# Mutating a minibinder against inosine-5'-monophosphate dehydrogenase

The target was inosine-5'-monophosphate dehydrogenase from Nitrososphaerota, possibly a single domain of it.

Target sequence: MIRIPELTQIRKHREELKLNQRQLAKKCDIQPSYLNMIENGNCDPSYKVLVKISKVINSEMQKNLNKLITADKIFIKNLVTAKRGDSLDDTVKIMKRNDFSQIPVTDSHGCVGLITEDSMVNYIKTHGDISFSTVKVKDAMEVPPPSIDVDSKIDSSIMELLYDSRCVLVTNKGKLCGIITKIDAIRGLMKK

Starting binder: SIEEEALRIFDELLKRFVSRVRAIRESSDGGGDEEEADEEITFEFYEFKTEFQAKLEELEKRQ

Predicted starting complex, target first:
Amino acid sequence: MIRIPELTQIRKHREELKLNQRQLAKKCDIQPSYLNMIENGNCDPSYKVLVKISKVINSEMQKNLNKLITADKIFIKNLVTAKRGDSLDDTVKIMKRNDFSQIPVTDSHGCVGLITEDSMVNYIKTHGDISFSTVKVKDAMEVPPPSIDVDSKIDSSIMELLYDSRCVLVTNKGKLCGIITKIDAIRGLMKK
Amino acid sequence: SIEEEALRIFDELLKRFVSRVRAIRESSDGGGDEEEADEEITFEFYEFKTEFQAKLEELEKRQ
Repeated sequence: MIRIPELTQIRKHREELKLNQRQLAKKCDIQPSYLNMIENGNCDPSYKVLVKISKVINSEMQKNLNKLITADKIFIKNLVTAKRGDSLDDTVKIMKRNDFSQIPVTDSHGCVGLITEDSMVNYIKTHGDISFSTVKVKDAMEVPPPSIDVDSKIDSSIMELLYDSRCVLVTNKGKLCGIITKIDAIRGLMKK
Repeated sequence: SIEEEALRIFDELLKRFVSRVRAIRESSDGGGDEEEADEEITFEFYEFKTEFQAKLEELEKRQ
């Protein structure tokens, strides 16, 4: 269960929300001088007062997070893809031309993998002295990355996916339409 | 570069954030109090976002 933080944490959270003591006290229906005493450790407020303050802080945080943008505002529309039968040589050319380090692999059913500079290097290392022109994308690609809907918010769940995976695919009605990287997520977190 | 440092900061904070979220979810699996877990995760995500913004501003000032 979430518990009310220590009294010094109230000041920290208030300041993060960019509220002064008068503004927070008003939202909590308490006197500003009482909030000041609480924040400075000069009184021991009741549990009911601490719960009220905590609930107001959580509500204000949720209001700010509801302003987060959706995936459709940050993903790359001109998605470049590769096919299972392409050579690694052709794939390297596409990566260089577009300054990409990773490309989704698609077929008639959707995204079936992800080809990356790392996956190509790993394949060559484990399979000896082979030519990039003879190796197919299907043989060196990684599993497909996770996907989200175009209307999904750039929130905590997408951050978990970006921690576990190189990127997150964006779909609209099941059709691949974009990709989100950590850089794209950073930009989304900085927008209003 | 600034972009590389921003990514390094992001990765460091992201690792800490994900660790905390997973701990919250593990503690709530037996209780079924999904709303309180969501509130804790909201708090953690706000902390993550705020701390990243502060560190990025500090990084830009070093220019």

All structures and binding outcomes below were computed by a predictive model rather than measured.

## 1. Tyr46Phe and Leu56Ile

On binder helix 2, Tyr46 lay against target Glu16, Leu17, Met61 and Leu65, hydrogen-bonding to Asn64 and the Glu16 backbone. Leu56 touched target Met190. Predicted binding improved over the start, and this mutant became the incumbent.

Phe46 kept the packing without the hydrogen bonds, and Ile56 still met Met190. The largely nonpolar site may suit a plain ring, although neither mutation was tested alone.

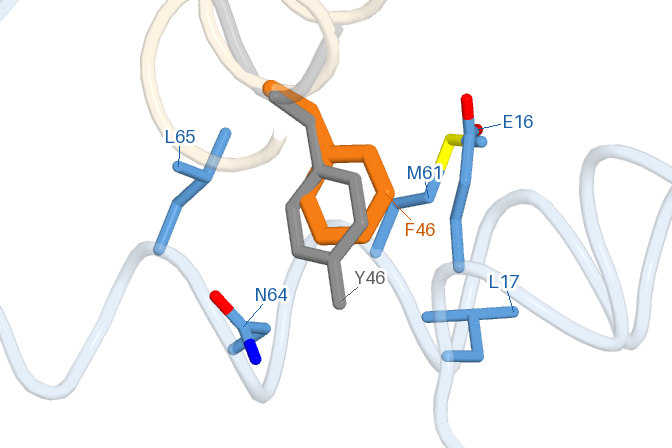
Tyr46Phe, with the old side chain gray, the new one orange, and target Glu16, Leu17, Met61, Asn64 and Leu65 blue. Throughout, dashed lines are the polar contacts of just the one model drawn; the text goes by what most predictions agree on, which may be fewer bonds.

## 2. Asp11Glu and Lys15Leu

On binder helix 1, Asp11 formed a salt bridge with target Lys182, and Lys15 rested on target Tyr163. Modelled affinity was similar to that of the incumbent, which stayed.

Glu11 touched Lys182 without the bridge, and Leu15 still met Tyr163, suggesting that the bridge contributed little.

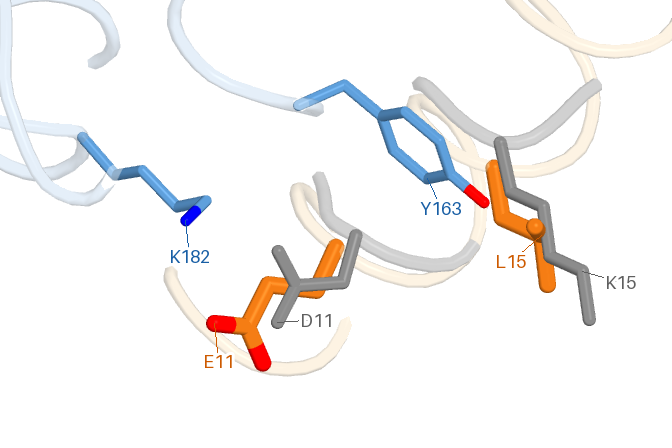
Asp11Glu and Lys15Leu beside target Tyr163 and Lys182.

## 3. Leu7Trp and Glu39Tyr

Leu7, on helix 1, contacted target Lys182, Ile183 and Ile186, while Glu39, on helix 2, grazed target Met1. In the model, the pair appeared to leave binding unaffected, and it was dropped.

Trp7 kept the same neighbours. Tyr39 reached target Met61 and hydrogen-bonded to His13, but the added contacts brought no evident gain.

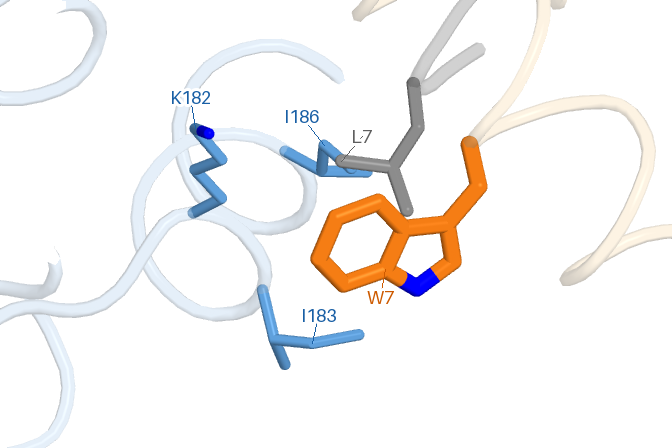
Leu7Trp beside target Lys182, Ile183 and Ile186.

## 4. Ser19Ala and Glu36Leu

Ser19, on helix 1, had no lasting target contact, and Glu36, on helix 2, touched target Met1. The binding prediction was unchanged, so the incumbent stood.

Ala19 also found no partner, and Leu36 only brushed target Met1 and Arg3. Both positions seemed peripheral.

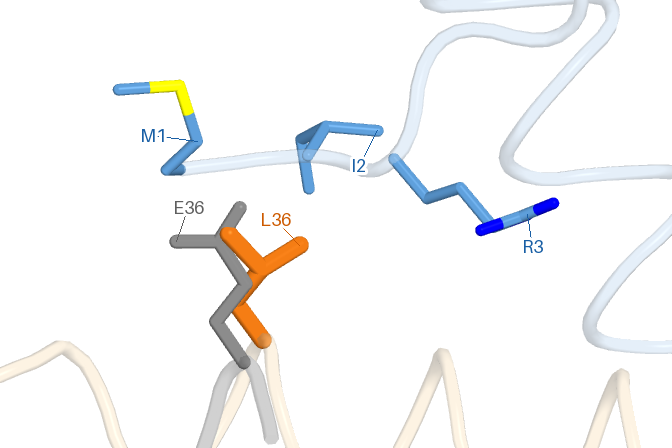
Glu36Leu near target Met1, Ile2 and Arg3.

## 5. Glu39Leu and Glu47His

Glu39 scarcely reached target Met1. Further along helix 2, Glu47 formed a salt bridge with target Lys12 but sat near the like-charged Glu16. Computed affinity was higher, and both mutations joined the incumbent.

Leu39 settled against target Asn58 and Met61, His47 grazed Glu16, and binder Glu40 gained a hydrogen bond to target His13. New nonpolar packing, relief of charge repulsion or both could explain the gain.

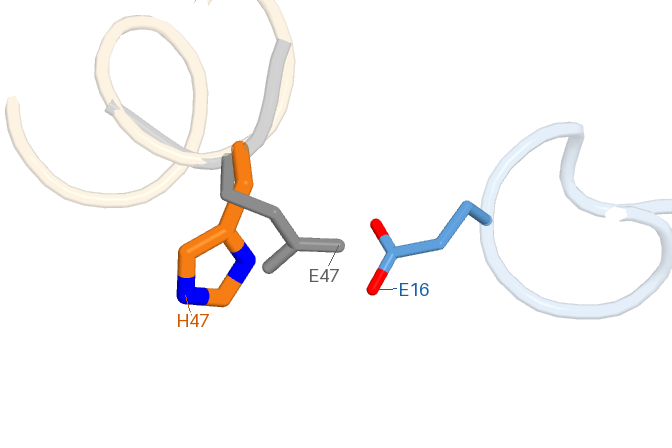
Glu47His near target Glu16, with the old binder overlaid on the new pose.

## 6. Leu7Asn and Phe45Tyr

Leu7 covered target Lys182, Ile183 and Ile186. Phe45, on helix 2, sat among target Leu68, Asp155, Ser156, Met159 and Leu189. As modelled, the mutant appeared to impair binding and was set aside.

Asn7 kept only faint contact, whereas Tyr45 retained its neighbours and hydrogen-bonded to the backbone of target Ile154. The cost may have come from lost packing at position 7 or from burying a hydroxyl at 45.

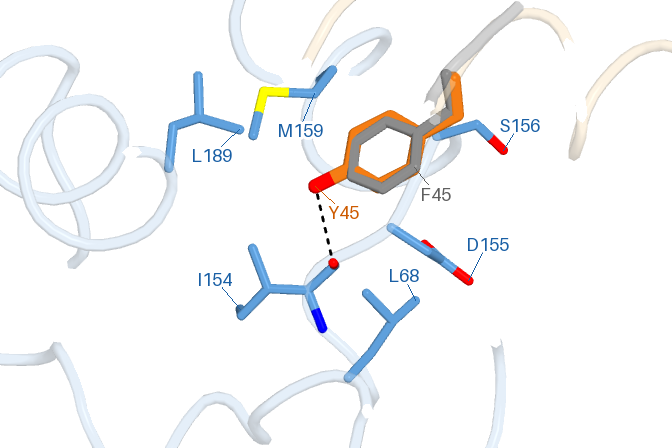
Phe45Tyr among target Leu68, Ile154, Asp155, Ser156, Met159 and Leu189.

## 7. Phe10Leu and Leu14Pro

On helix 1, Phe10 touched target Met159, Lys182, Ile186 and Leu189, and Leu14 touched target Met159 and Tyr163. Predicted binding weakened sharply, and the incumbent remained.

Leu10 held only Ile186, Pro14 made little contact, and binder Asp11 lost its salt bridge. Proline lacks the backbone hydrogen-bond donor a helix needs, so it probably disturbed this binding face, perhaps compounded by the missing ring.

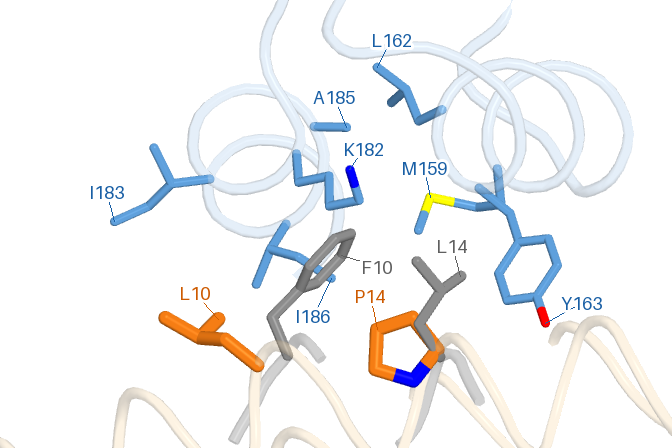
Phe10Leu and Leu14Pro near target Met159, Tyr163, Lys182 and Ile186.

## 8. Phe10Glu and Phe46Tyr

Phe10 occupied the patch around target Met159 and Ile186, while Phe46 now contacted target Met61, Asn64, Leu65 and Leu68. Expected affinity was far lower than the incumbent's, and neither mutation was kept.

Glu10 formed a salt bridge with target Arg187 but retained only Ile186 from the old patch. Tyr46 again bonded to the target Glu16 backbone. Since the starting design had accommodated tyrosine, a charge on the hydrophobic patch seemed the likelier cause.

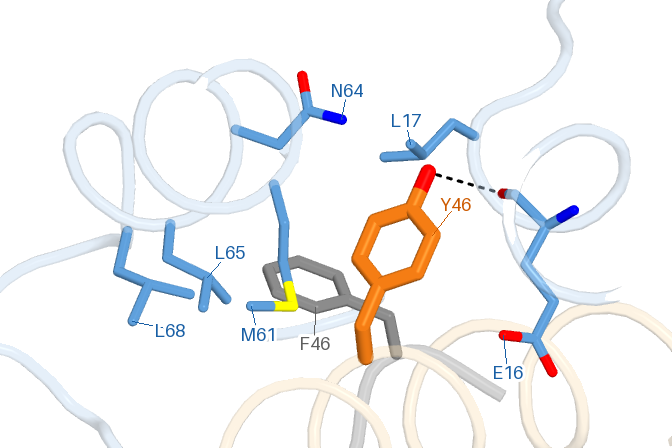
Phe46Tyr among target Glu16, Leu17, Met61, Asn64, Leu65 and Leu68.

## 9. Asp33Glu and Thr42Gln

Asp33, in the binder's loop, touched target Arg3, and Thr42, on helix 2, met target Met61 and Leu65. The modelled mutations appeared to make no difference to binding and were not adopted.

Glu33 had no stable partner, while Gln42 preserved the threonine's contacts. The loop contact therefore looked dispensable.

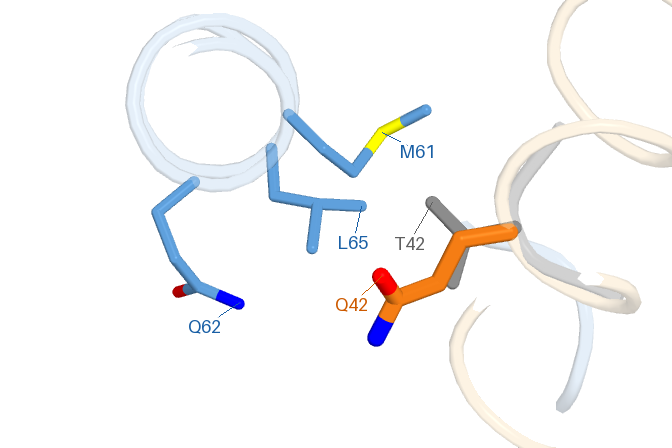
Thr42Gln beside target Met61, Gln62 and Leu65.

## 10. Lys15Pro and Phe46Glu

Lys15 leaned on target Tyr163, and Phe46 on target Met61, Asn64, Leu65 and Leu68. The prediction was for weaker binding, leaving the incumbent in place.

Pro15 still touched Tyr163, but Glu46 lost both leucines. A strained helix and a carboxylate in a nonpolar site were both plausible causes.

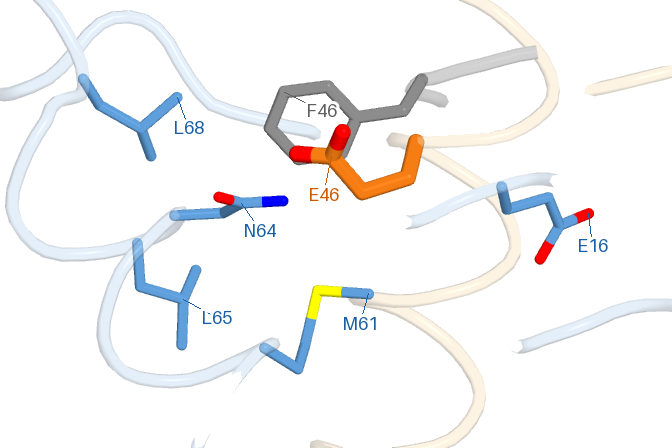
Phe46Glu among target Glu16, Met61, Asn64, Leu65 and Leu68.

## 11. Val18Asn and Thr42Tyr

Val18, on helix 1, contacted target Glu160 and Tyr163, and Thr42 contacted target Met61 and Leu65. Predicted affinity fell below the incumbent's, so the mutant was discarded.

Asn18 lost Glu160. Tyr42 added target Leu17 and a hydrogen bond to Asn64, while binder Glu40 lost its bond to target His13. The bulky ring may have shifted helix 2, or asparagine, a poor helix former, may have loosened helix 1.

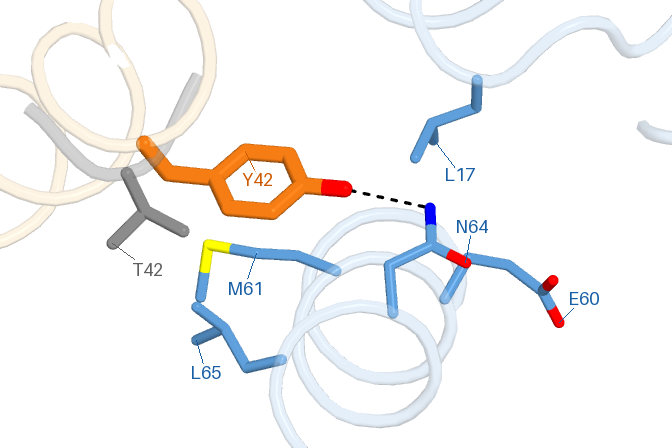
Thr42Tyr among target Leu17, Glu60, Met61, Asn64 and Leu65.

## 12. Asp11Glu and Arg22Met

On helix 1, Asp11 paired with target Lys182, and Arg22 paired with target Asp164 while touching Tyr163. Binding appeared unaffected in the model, and the incumbent was retained.

This time Glu11 kept the salt bridge. Met22 made no consistent contact, suggesting that the arginine's interactions were not essential.

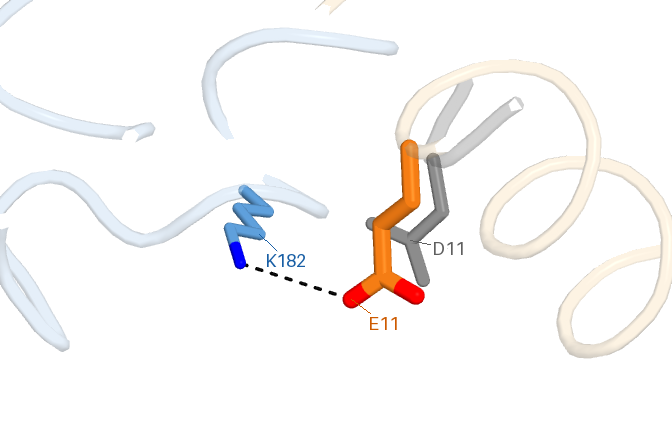
Asp11Glu beside target Lys182.

## 13. Phe10Leu and Glu36Arg

Phe10 lay against target Met159, Lys182, Ile186 and Leu189, while Glu36 no longer had a regular partner. Computed binding was essentially unchanged, and neither mutation was carried forward.

Leu10 kept Lys182 and Ile186, and Arg36 skimmed target Glu6 and Gln9. Leucine thus seemed tolerable at position 10, pointing to proline as the main problem in mutant 7.

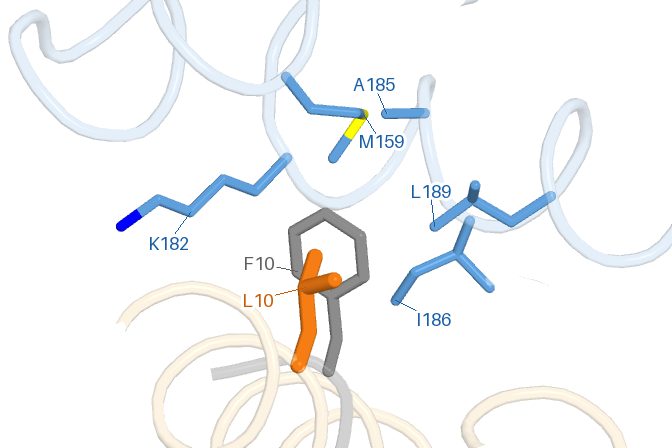
Phe10Leu among target Met159, Lys182, Ala185, Ile186 and Leu189.

## 14. Arg25Lys and Phe46Val

Arg25, on helix 1, formed a salt bridge with target Glu160, and Phe46 spanned target Met61, Asn64, Leu65 and Leu68. Modelled affinity was lower, so the incumbent held.

Lys25 preserved the bridge, but Val46 reached only Met61. Valine was probably too short to fill the ring's site.

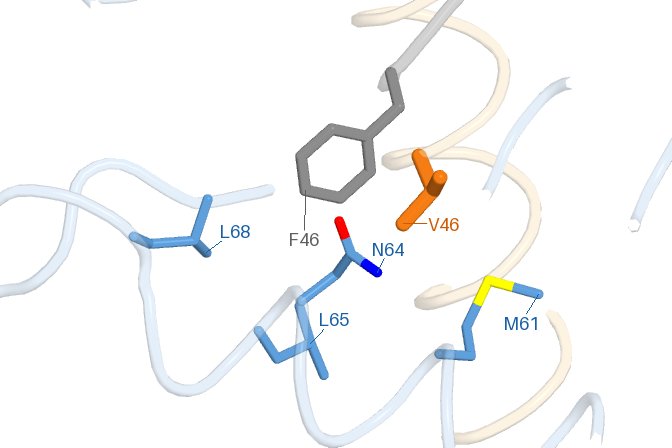
Phe46Val beside target Met61, Asn64, Leu65 and Leu68.

## 15. Glu3Met and His47Lys

Glu3, early in helix 1, touched target Ile183, and His47 lightly contacted target Glu16. When modelled, this pair appeared to leave binding about the same, and it was not kept.

Met3 added target Ile186, while Lys47 sat near the positive charge of target Lys12. The effects may have been small or may have cancelled.

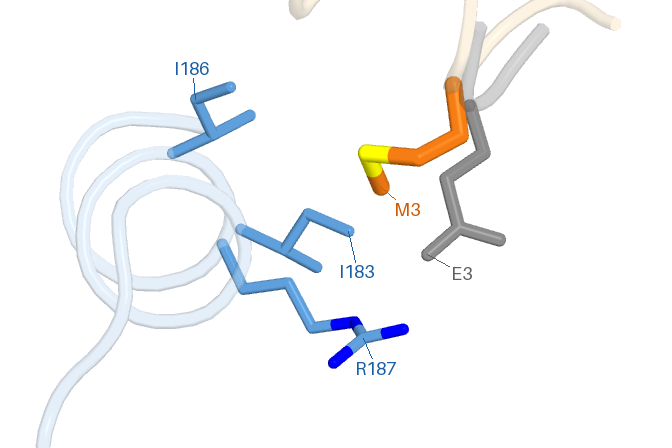
Glu3Met near target Ile183, Ile186 and Arg187.

## The final design

Mutant 5 was the best overall, carrying Glu39Leu, Tyr46Phe, Glu47His and Leu56Ile. It was predicted to bind better than the start, with a confidently modelled interface.

Final binder: SIEEEALRIFDELLKRFVSRVRAIRESSDGGGDEEEADLEITFEFFHFKTEFQAKIEELEKRQ

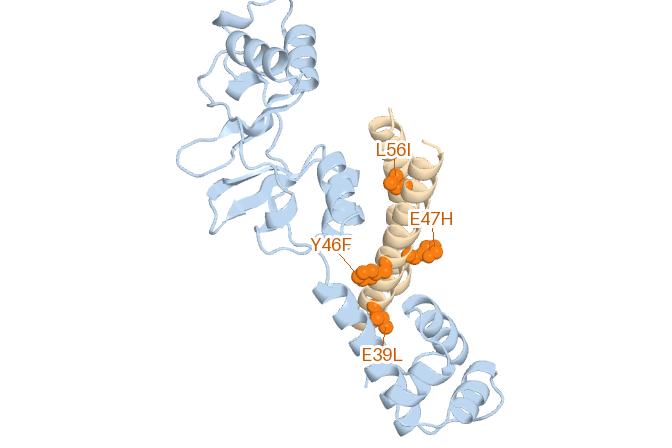
The final complex, with the target pale blue, the binder pale orange and the side chains changed from the start as orange spheres.

## What this target wants from a binder

The predictions favored two unbroken helices with largely hydrophobic binding faces. On helix 1, binder Leu7, Phe10 and Leu14 covered the surface around target Met159, Tyr163, Ile183 and Ile186. Nonpolar character seemed more important than exact size, since Trp7 and Leu10 were tolerated. The salt bridges from positions 11 and 22 each looked optional.

On helix 2, the predictions favored phenylalanine at 46, against target Met61, Leu65 and Leu68, with binder Phe43 and Phe45 packing broadly nearby. They also favored leucine at 39 together with histidine at 47, near the opposite charges of target Lys12 and Glu16.

Predicted binding suffered in mutants with proline at 14 or 15, asparagine at 7 or 18, glutamate at 10 or 46, valine at 46, or tyrosine at 42, 45 or 46. Because mutations came in pairs, each single-residue preference remained an inference.